Side-chain replacements in a nanobody designed against a bacterial GIY-YIG nuclease family protein

The starting design was a 121-residue nanobody (VHH) that lay across a helix near the N-terminus of its target, a bacterial GIY-YIG nuclease family protein. All structures and changes in binding described here were computed, not measured.

Target sequence: MDAEIADYIASVILLAKATFHSVQHSTDSTPKRSILRLEAGYGSYRVLVTELFSDNRRRKYRYYLLQDNYVEAGFDNSPDPRAIRLKYGSIGQAHVGELIPHLHQVDKTELTLTDEIVFQAFVQWLQENYPTPS

Starting nanobody: QVQLVESGGGLVQAGDSLRLSCAASGLRLGLYNMGWFRQAPGREREFVASIQPDGTKDYGTDSVKGRFAISRDNAKNTMYLQMNSLKPEDTAVYYCAAARRPPGGKFDFYWGQGTQVTVSS

The predicted pose of the binder on its target:
């Protein structure tokens, strides 16, 4: 399992280096968790990437596209009361802390539900919706 | 079917040089973003170097930059990593990788099986 997570994290780094500029990253691994943090440039945008694997089955991710401090888009599955309300119709007692994939837009003022995605899907989405000259 | 096969690893002493090769079949290496990664025992897999189709190169850390050089030979469909002034901390399994995102197409990503490099003090 750790080898599988290590392979995925390396693939994220290689694809980021191939897609973005000024890539900086760090990894931190313990027997219970692995974290990748990555910051890069994409044209005039800044890209923030987090991949967190806590125990072998729970994965959290954040893929944010920023212009200065403005959130152009943010794919995320961290707990969010707005995502709970959108999925279940109310901020549910039993759903607090649930990982619900979602997309932030318009500086996080709009939120839509998504499927869970991987970094490669984010890159594809980014290049289709925010193409850069080059 | 796509294969990436690393070779050139071995046991050397500190200060020695090695050249690793990554031979590709089933893909045209010059169309891919190619890279080297390494993994030491008990450590996470670490980015070492990459070369893009346009020839742009990148290196993982300042200690690797200046000692290691990535290159490729498209006619032989092979990528290389020249490693000079080797140190014991360079001891690892070295993996090559290939990545390509065609416009509107599926993401292609492949790993090699790795080659061991051991640098004794």
């Amino acid at each position: 399992m750790d080898a599988e997570i290590a392979d995925y994290i390396a693939s994220v780094i290689l694809l980021a280096k191939a897609t973005f500029h000024s890539v900086q990253h760090s990894t931190d691994s313990t027997p219970k968790r692995s974290i990748l943090r990555l910051e890069a440039g994409y044209g005039s945008y800044r890209v923030l990437v987090t991949e967190l694997f806590s125990d072998n089955r729970r994965r959290k991710y954040r893929y944010y596209l920023l212009q200065d401090n403005y959130v152009e888009a943010g794919f995320d599955n961290s707990p969010d009361p707005r995502a709970i309300r959108l999925k279940y119709g109310s901020i549910g007692q039993a759903h607090v802390g649930e990982l619900i994939p979602h997309l932030h837009q318009v500086d996080k003022t709009e939120l839509t539900l998504t499927d869970e995605i991987v970094f490669q899907a984010f890159v594809q989405w980014l290049q289709e919706n925010y193409p850069t000259p080059s | 079917q796509v294969q990436l096969v690393e070779s050139g690893g071995g046991l050397v002493q500190a200060g020695d040089s090695l050249r690793l090769s990554c031979a590709a079949s089933g893909l045209r290496l010059g169309l891919y973003n190619m890279g080297w990664f390494r993994q030491a025992p008990g450590r996470e897999r670490e980015f070492v170097a990459s070369i893009q189709p346009d020839g742009t190169k990148d290196y993982g850390t300042d200690s690797v930059k200046g000692r290691f050089a990535i290159s490729r030979d498209n006619a032989k469909n092979t990528m290389y990593l020249q490693m000079n002034s080797l140190k014991p901390e360079d001891t690892a399994v070295y993996y090559c990788a290939a990545a390509r995102r065609p416009p509107g197409g599926k993401f292609d990503f492949y790993w090699g099986q790795g080659t061991q490099v051991t640098v004794s003090s």

Nanobody residues are numbered sequentially along the chain, without an antibody numbering scheme. The framework supplied much of the contact. Its Phe37, Phe47 and Trp111 together covered target Asp7, Ala10, Ile13, Leu14 and Lys17 on the helix, plus His25 on a strand. Nanobody Arg45 formed a salt bridge with target Asp7, and nanobody Glu44 reached target Thr27 and Ser29. CDR1 and CDR2 met the end of the helix, while CDR3 spanned from it to a second helix carrying target Gln120 and Gln124.

Each mutant was compared with the template, meaning the best design up to that point. All replacements were in the nanobody.

Mutant 1. R101E replaced a CDR3 arginine that hydrogen-bonded to the backbone of target Gln120 and lay against Gln124. The modelled interface deteriorated, and no reliable pose emerged. Glutamate cannot donate that hydrogen bond, and its short, charged side chain may be a poor fit between the two helices.

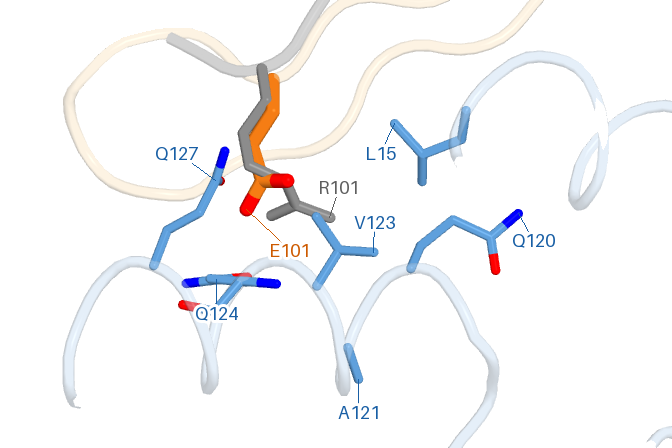
R101E near target Leu15, Gln120, Val123 and Gln124, with the old side chain gray, the new one orange and the target's residues blue. Throughout, dashed lines are the polar contacts of just the one model drawn; the discussion ignores those that don't recur across predictions.

Mutant 2. G35M added a side chain in CDR1, where the glycine only grazed target Leu14. This made the modelled interface deteriorate, leaving the binding mode uncertain. Methionine suits a leucine chemically, so the likelier problem was a lack of room.

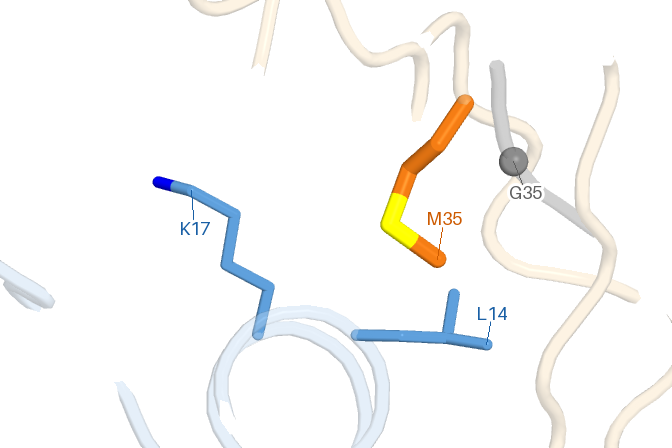
G35M beside target Leu14 and Lys17.

Mutant 3. N33D+F107V changed the CDR1 asparagine resting on target Ala18 and the CDR3 phenylalanine covering target Leu15 and Gln120. The modelled interface deteriorated. With no dependable structure, the cause could have been a new charge beside a nonpolar residue, the short reach of valine, or both.

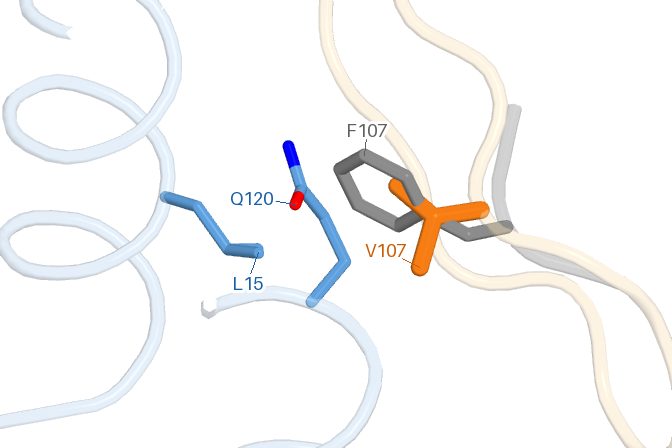
F107V with target Leu15 and Gln120.

Mutant 4. S50K lengthened a CDR2 serine that made only marginal contact with target Leu14 and Lys17. Deterioration of the modelled interface followed, and the nanobody could not be placed with confidence. A lysine here would probably be crowded, with its charge close to another lysine.

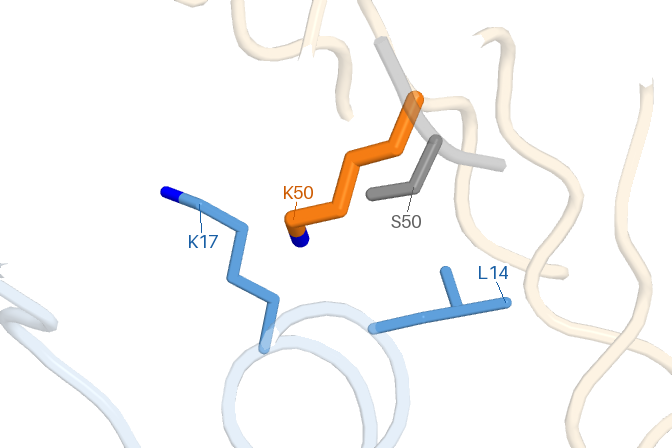
S50K next to target Leu14 and Lys17.

Mutant 5. D58S removed the CDR2 carboxylate that lay against target Lys17 and formed a salt bridge with it. The modelled interface deteriorated, with no trustworthy pose. The charge pair may have helped to hold this particular template in place.

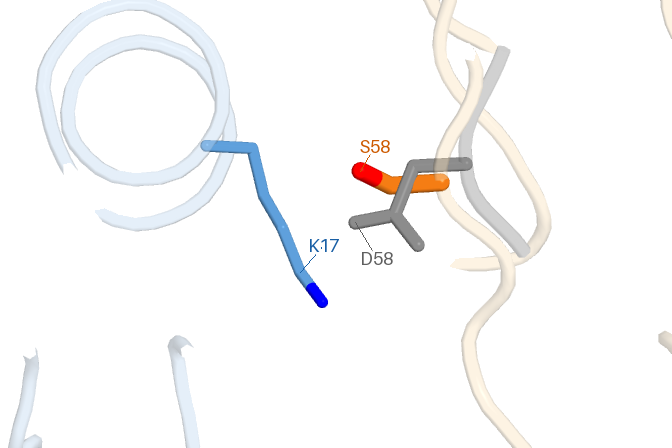
D58S opposite target Lys17.

Mutant 6. S50I+F107K altered the serine at the edge of target Leu14 and Lys17, along with the phenylalanine on target Leu15 and Gln120. Together they caused the modelled interface to deteriorate, and its geometry was unresolved. Isoleucine may have been too bulky, and lysine put a charge near a leucine, but their effects could not be separated.

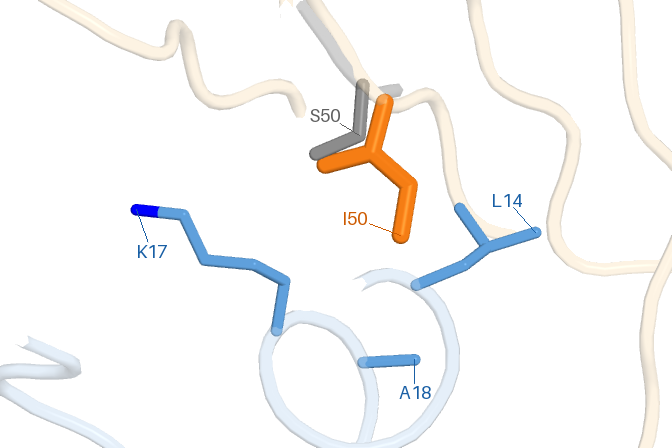
S50I among target Leu14, Lys17 and Ala18.

Mutant 7. R101E+F107Y changed both CDR3 residues that touched target Gln120, the arginine also contacting Gln124 and the phenylalanine Leu15. The modelled interface deteriorated and gave no firm pose. R101E had already done this alone, so the mutant showed only that tyrosine did not compensate.

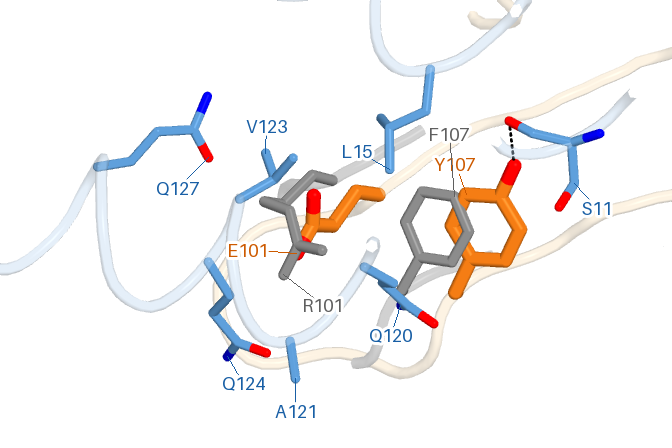
R101E+F107Y near target Leu15, Gln120 and Gln124.

Mutant 8. Q52F put an aromatic ring in CDR2, where glutamine brushed target Lys17 and Ala18. Here the modelled interface deteriorated, without a convincing placement of the nanobody. A large, rigid ring may be hard to accommodate at this end of the helix.

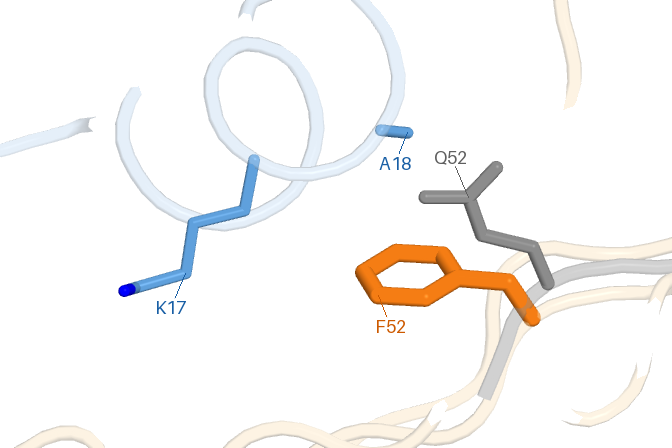
Q52F by target Lys17 and Ala18.

Mutant 9. A99L+F107L changed two CDR3 residues, an alanine touching target Leu14 and the phenylalanine on target Leu15 and Gln120. The modelled interface improved greatly, and this mutant became the template. Leu99 reached target Ser11, Leu14 and Leu15, while Leu107 kept both contacts of the phenylalanine. Nanobody Arg101 no longer lay against target Gln124. Leu99 plausibly filled space over the helix that alanine had left empty, with the smaller residue at 107 perhaps making room, although the gain belongs to the pair.

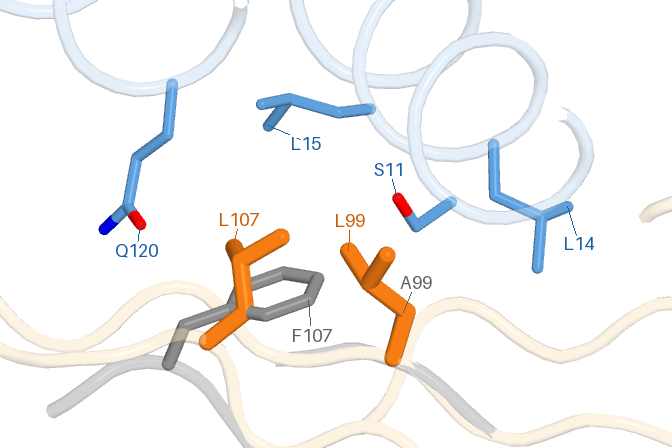
A99L+F107L against target Ser11, Leu14, Leu15 and Gln120, with the old binder laid onto the new pose.

Mutant 10. L99A+F109W returned to alanine at the position covering target Ser11, Leu14 and Leu15, and enlarged a CDR3 phenylalanine that sat on Ser11. The modelled interface deteriorated sharply, and a well-defined pose was lost. Alanine would give up much of the helix coverage, and tryptophan may have added crowding.

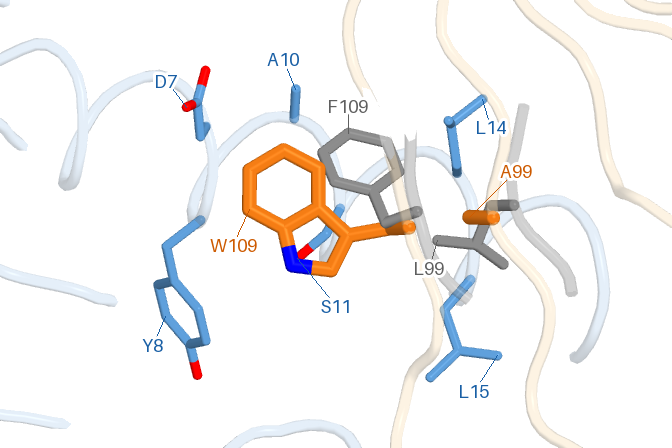
L99A+F109W over target Ala10, Ser11, Leu14 and Leu15.

Mutant 11. L99G on its own removed the side chain contacting target Ser11, Leu14 and Leu15. The result was a large deterioration of the modelled interface, with no reliable structure. This isolated position 99 as important in this template, probably because leucine buries a hydrophobic patch, though glycine could also loosen the loop.

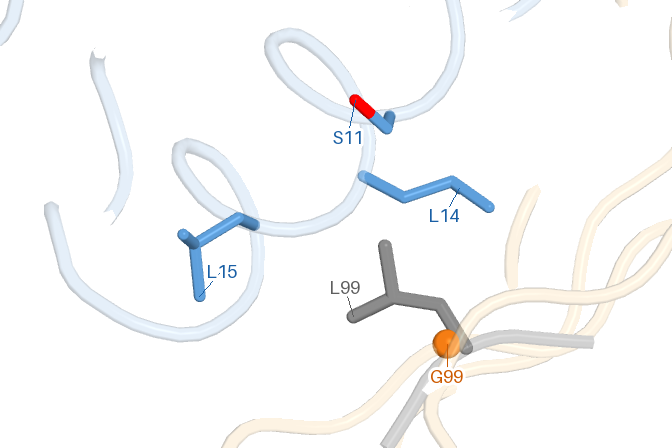
L99G facing target Ser11, Leu14 and Leu15.

Mutant 12. L107E+F109Y introduced polar groups at the leucine on target Leu15 and Gln120 and at the phenylalanine on target Ser11. The modelled interface deteriorated severely, and the arrangement of the chains became uncertain. Burying a carboxylate or hydroxyl without a partner is costly, and either could have been responsible.

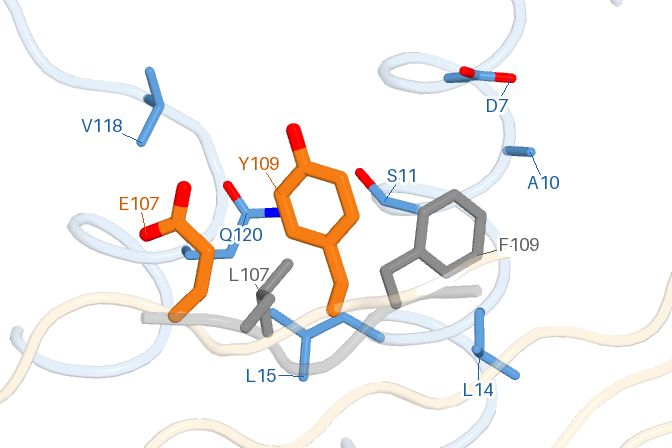
L107E+F109Y around target Ser11, Leu15 and Gln120.

Mutant 13. R101L replaced the CDR3 arginine, which in this template hydrogen-bonded to target Gln127. The modelled interface improved by a wide margin, so the replacement was carried forward. Leu101 nestled against target Leu15, Val123 and Gln124, and the backbone of nanobody Gly105 gained a hydrogen bond to Gln124. Leu15 and Val123 offer a nonpolar surface spanning the two helices, which would explain why leucine did better than arginine while glutamate had done worse.

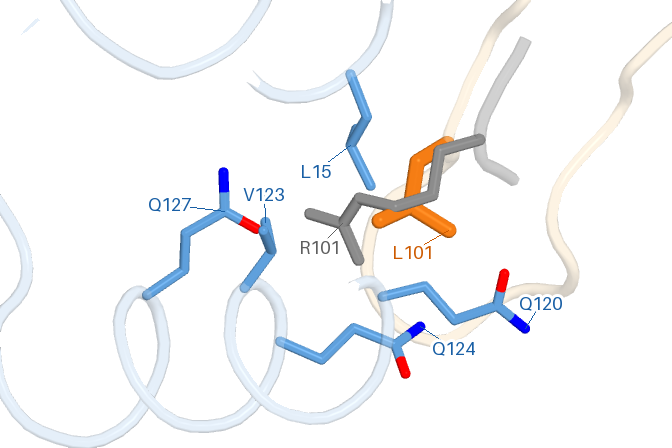
R101L with target Leu15, Val123, Gln124 and Gln127.

Mutant 14. G30S+D58S combined a CDR1 position lacking any steady target contact with the aspartate salt-bridged to target Lys17. The modelled interface was essentially unchanged, and the template was kept. Ser30 made no steady contact either, while Ser58 stayed against Lys17 and hydrogen-bonded to it. Nanobody Gln52 gained contact with target Ala18, and nanobody Trp111 lost its packing against target Asp7. The remodelled CDR3 may have made the salt bridge less necessary than in mutant 5, although G30S could also have played a part.

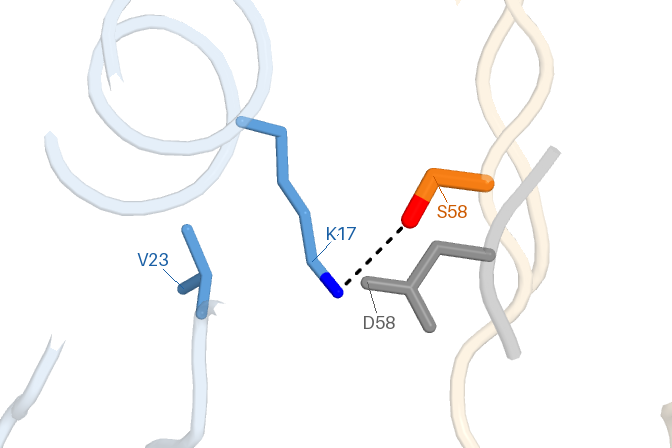
D58S near target Lys17 and Val23.

Mutant 15. Q52N+P102L shortened the CDR2 glutamine, by now hydrogen-bonded to the backbone of target Lys17, and replaced a CDR3 proline that skimmed target Gln124. The modelled interface improved, making this the new template. Asn52 only lightly touched target Lys17 and Ala18, and Leu102 had no consistent partner. Nanobody Leu101 and Gly105 both lost their contacts with target Gln124. The contacts do not explain the gain, and neither replacement was tested alone.

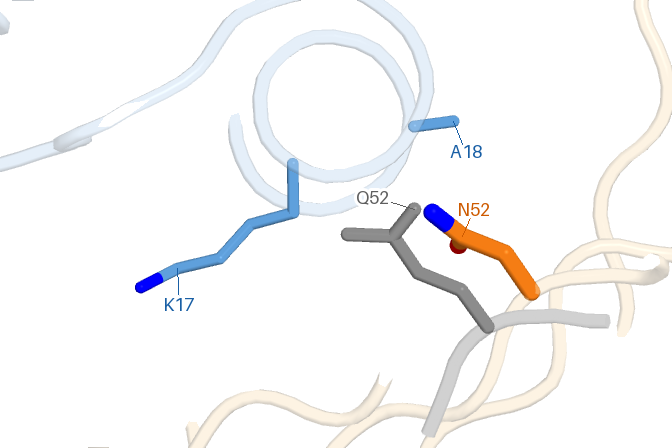
Q52N alongside target Lys17 and Ala18.

Mutant 16. S50Y+L99P changed the serine bordering target Leu14 and Lys17 and the leucine on target Ser11, Leu14 and Leu15. A steep deterioration of the modelled interface followed, with no credible pose. Proline would reduce the packing and constrain the backbone, while tyrosine, like the other large residues tried at 50, may not have fitted. Either might have been enough.

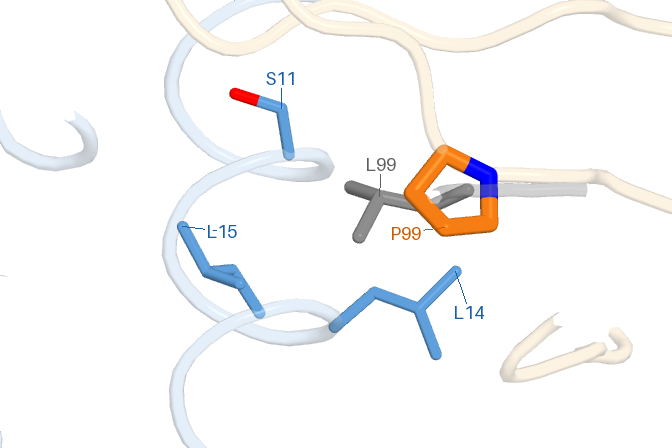
L99P at target Ser11, Leu14 and Leu15, with the mutant laid onto the earlier design's pose.

Mutant 17. G35N+L107F added a side chain at the glycine next to target Leu14 and restored phenylalanine where leucine now contacted target Gln120. The modelled interface deteriorated heavily, and no stable binding mode was predicted. Asparagine may have run short of space, as suggested for methionine, or the ring may have crowded nanobody Leu99 and Leu101.

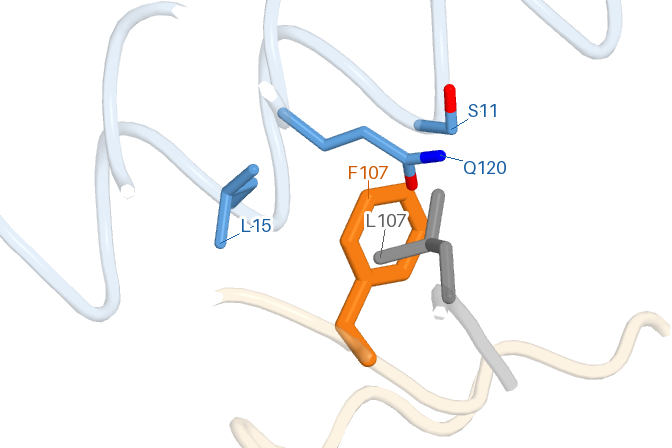
L107F near target Ser11, Leu15 and Gln120.

The best design overall was mutant 15, carrying Q52N+A99L+R101L+P102L+F107L. Its modelled interface was confidently predicted and greatly improved over the start.

Final nanobody: QVQLVESGGGLVQAGDSLRLSCAASGLRLGLYNMGWFRQAPGREREFVASINPDGTKDYGTDSVKGRFAISRDNAKNTMYLQMNSLKPEDTAVYYCAALRLLPGGKLDFYWGQGTQVTVSS

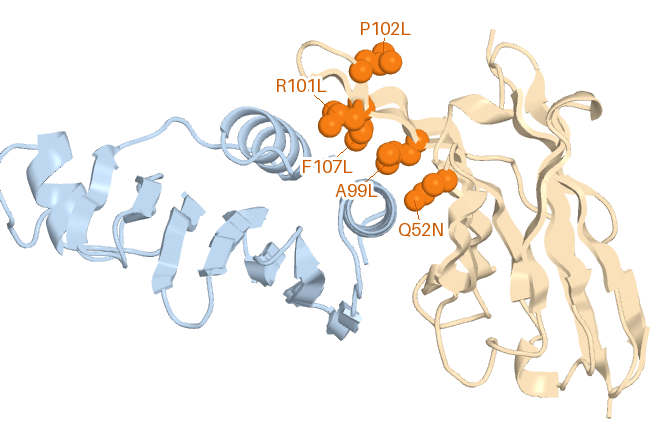
The whole final complex, with the target pale blue, the nanobody pale orange and side chains that differ from the start as orange spheres.

For this target, the predictions favor aliphatic side chains on CDR3. The clearest cases are leucine at nanobody position 99, covering target Ser11, Leu14 and Leu15, and leucine at 101, bridging target Leu15 and Val123. Leucine at 107, against target Gln120, is also favored, though it was never isolated. Around these, the best model keeps nanobody Phe37, Phe109 and Trp111 on target Ala10, with Phe109 also on Ser11 and Trp111 hydrogen-bonded to Asp7. Nanobody Phe47 covers target Ile13, Lys17 and His25. The framework residues were never varied, so their support comes from the structures alone.

At the edge, the predictions favor polar residues: Asn33 by target Ala18, Asn52 nearby, and Asp58 paired with target Lys17, where serine was tolerated only in a later template alongside G30S. They favor keeping nanobody positions 35 and 50 small. They argue against shrinking Leu99, placing a charge at 101 or putting a large ring at 52. On weaker evidence from paired replacements, they also argue against a charge at 107 or anything larger than phenylalanine at 109.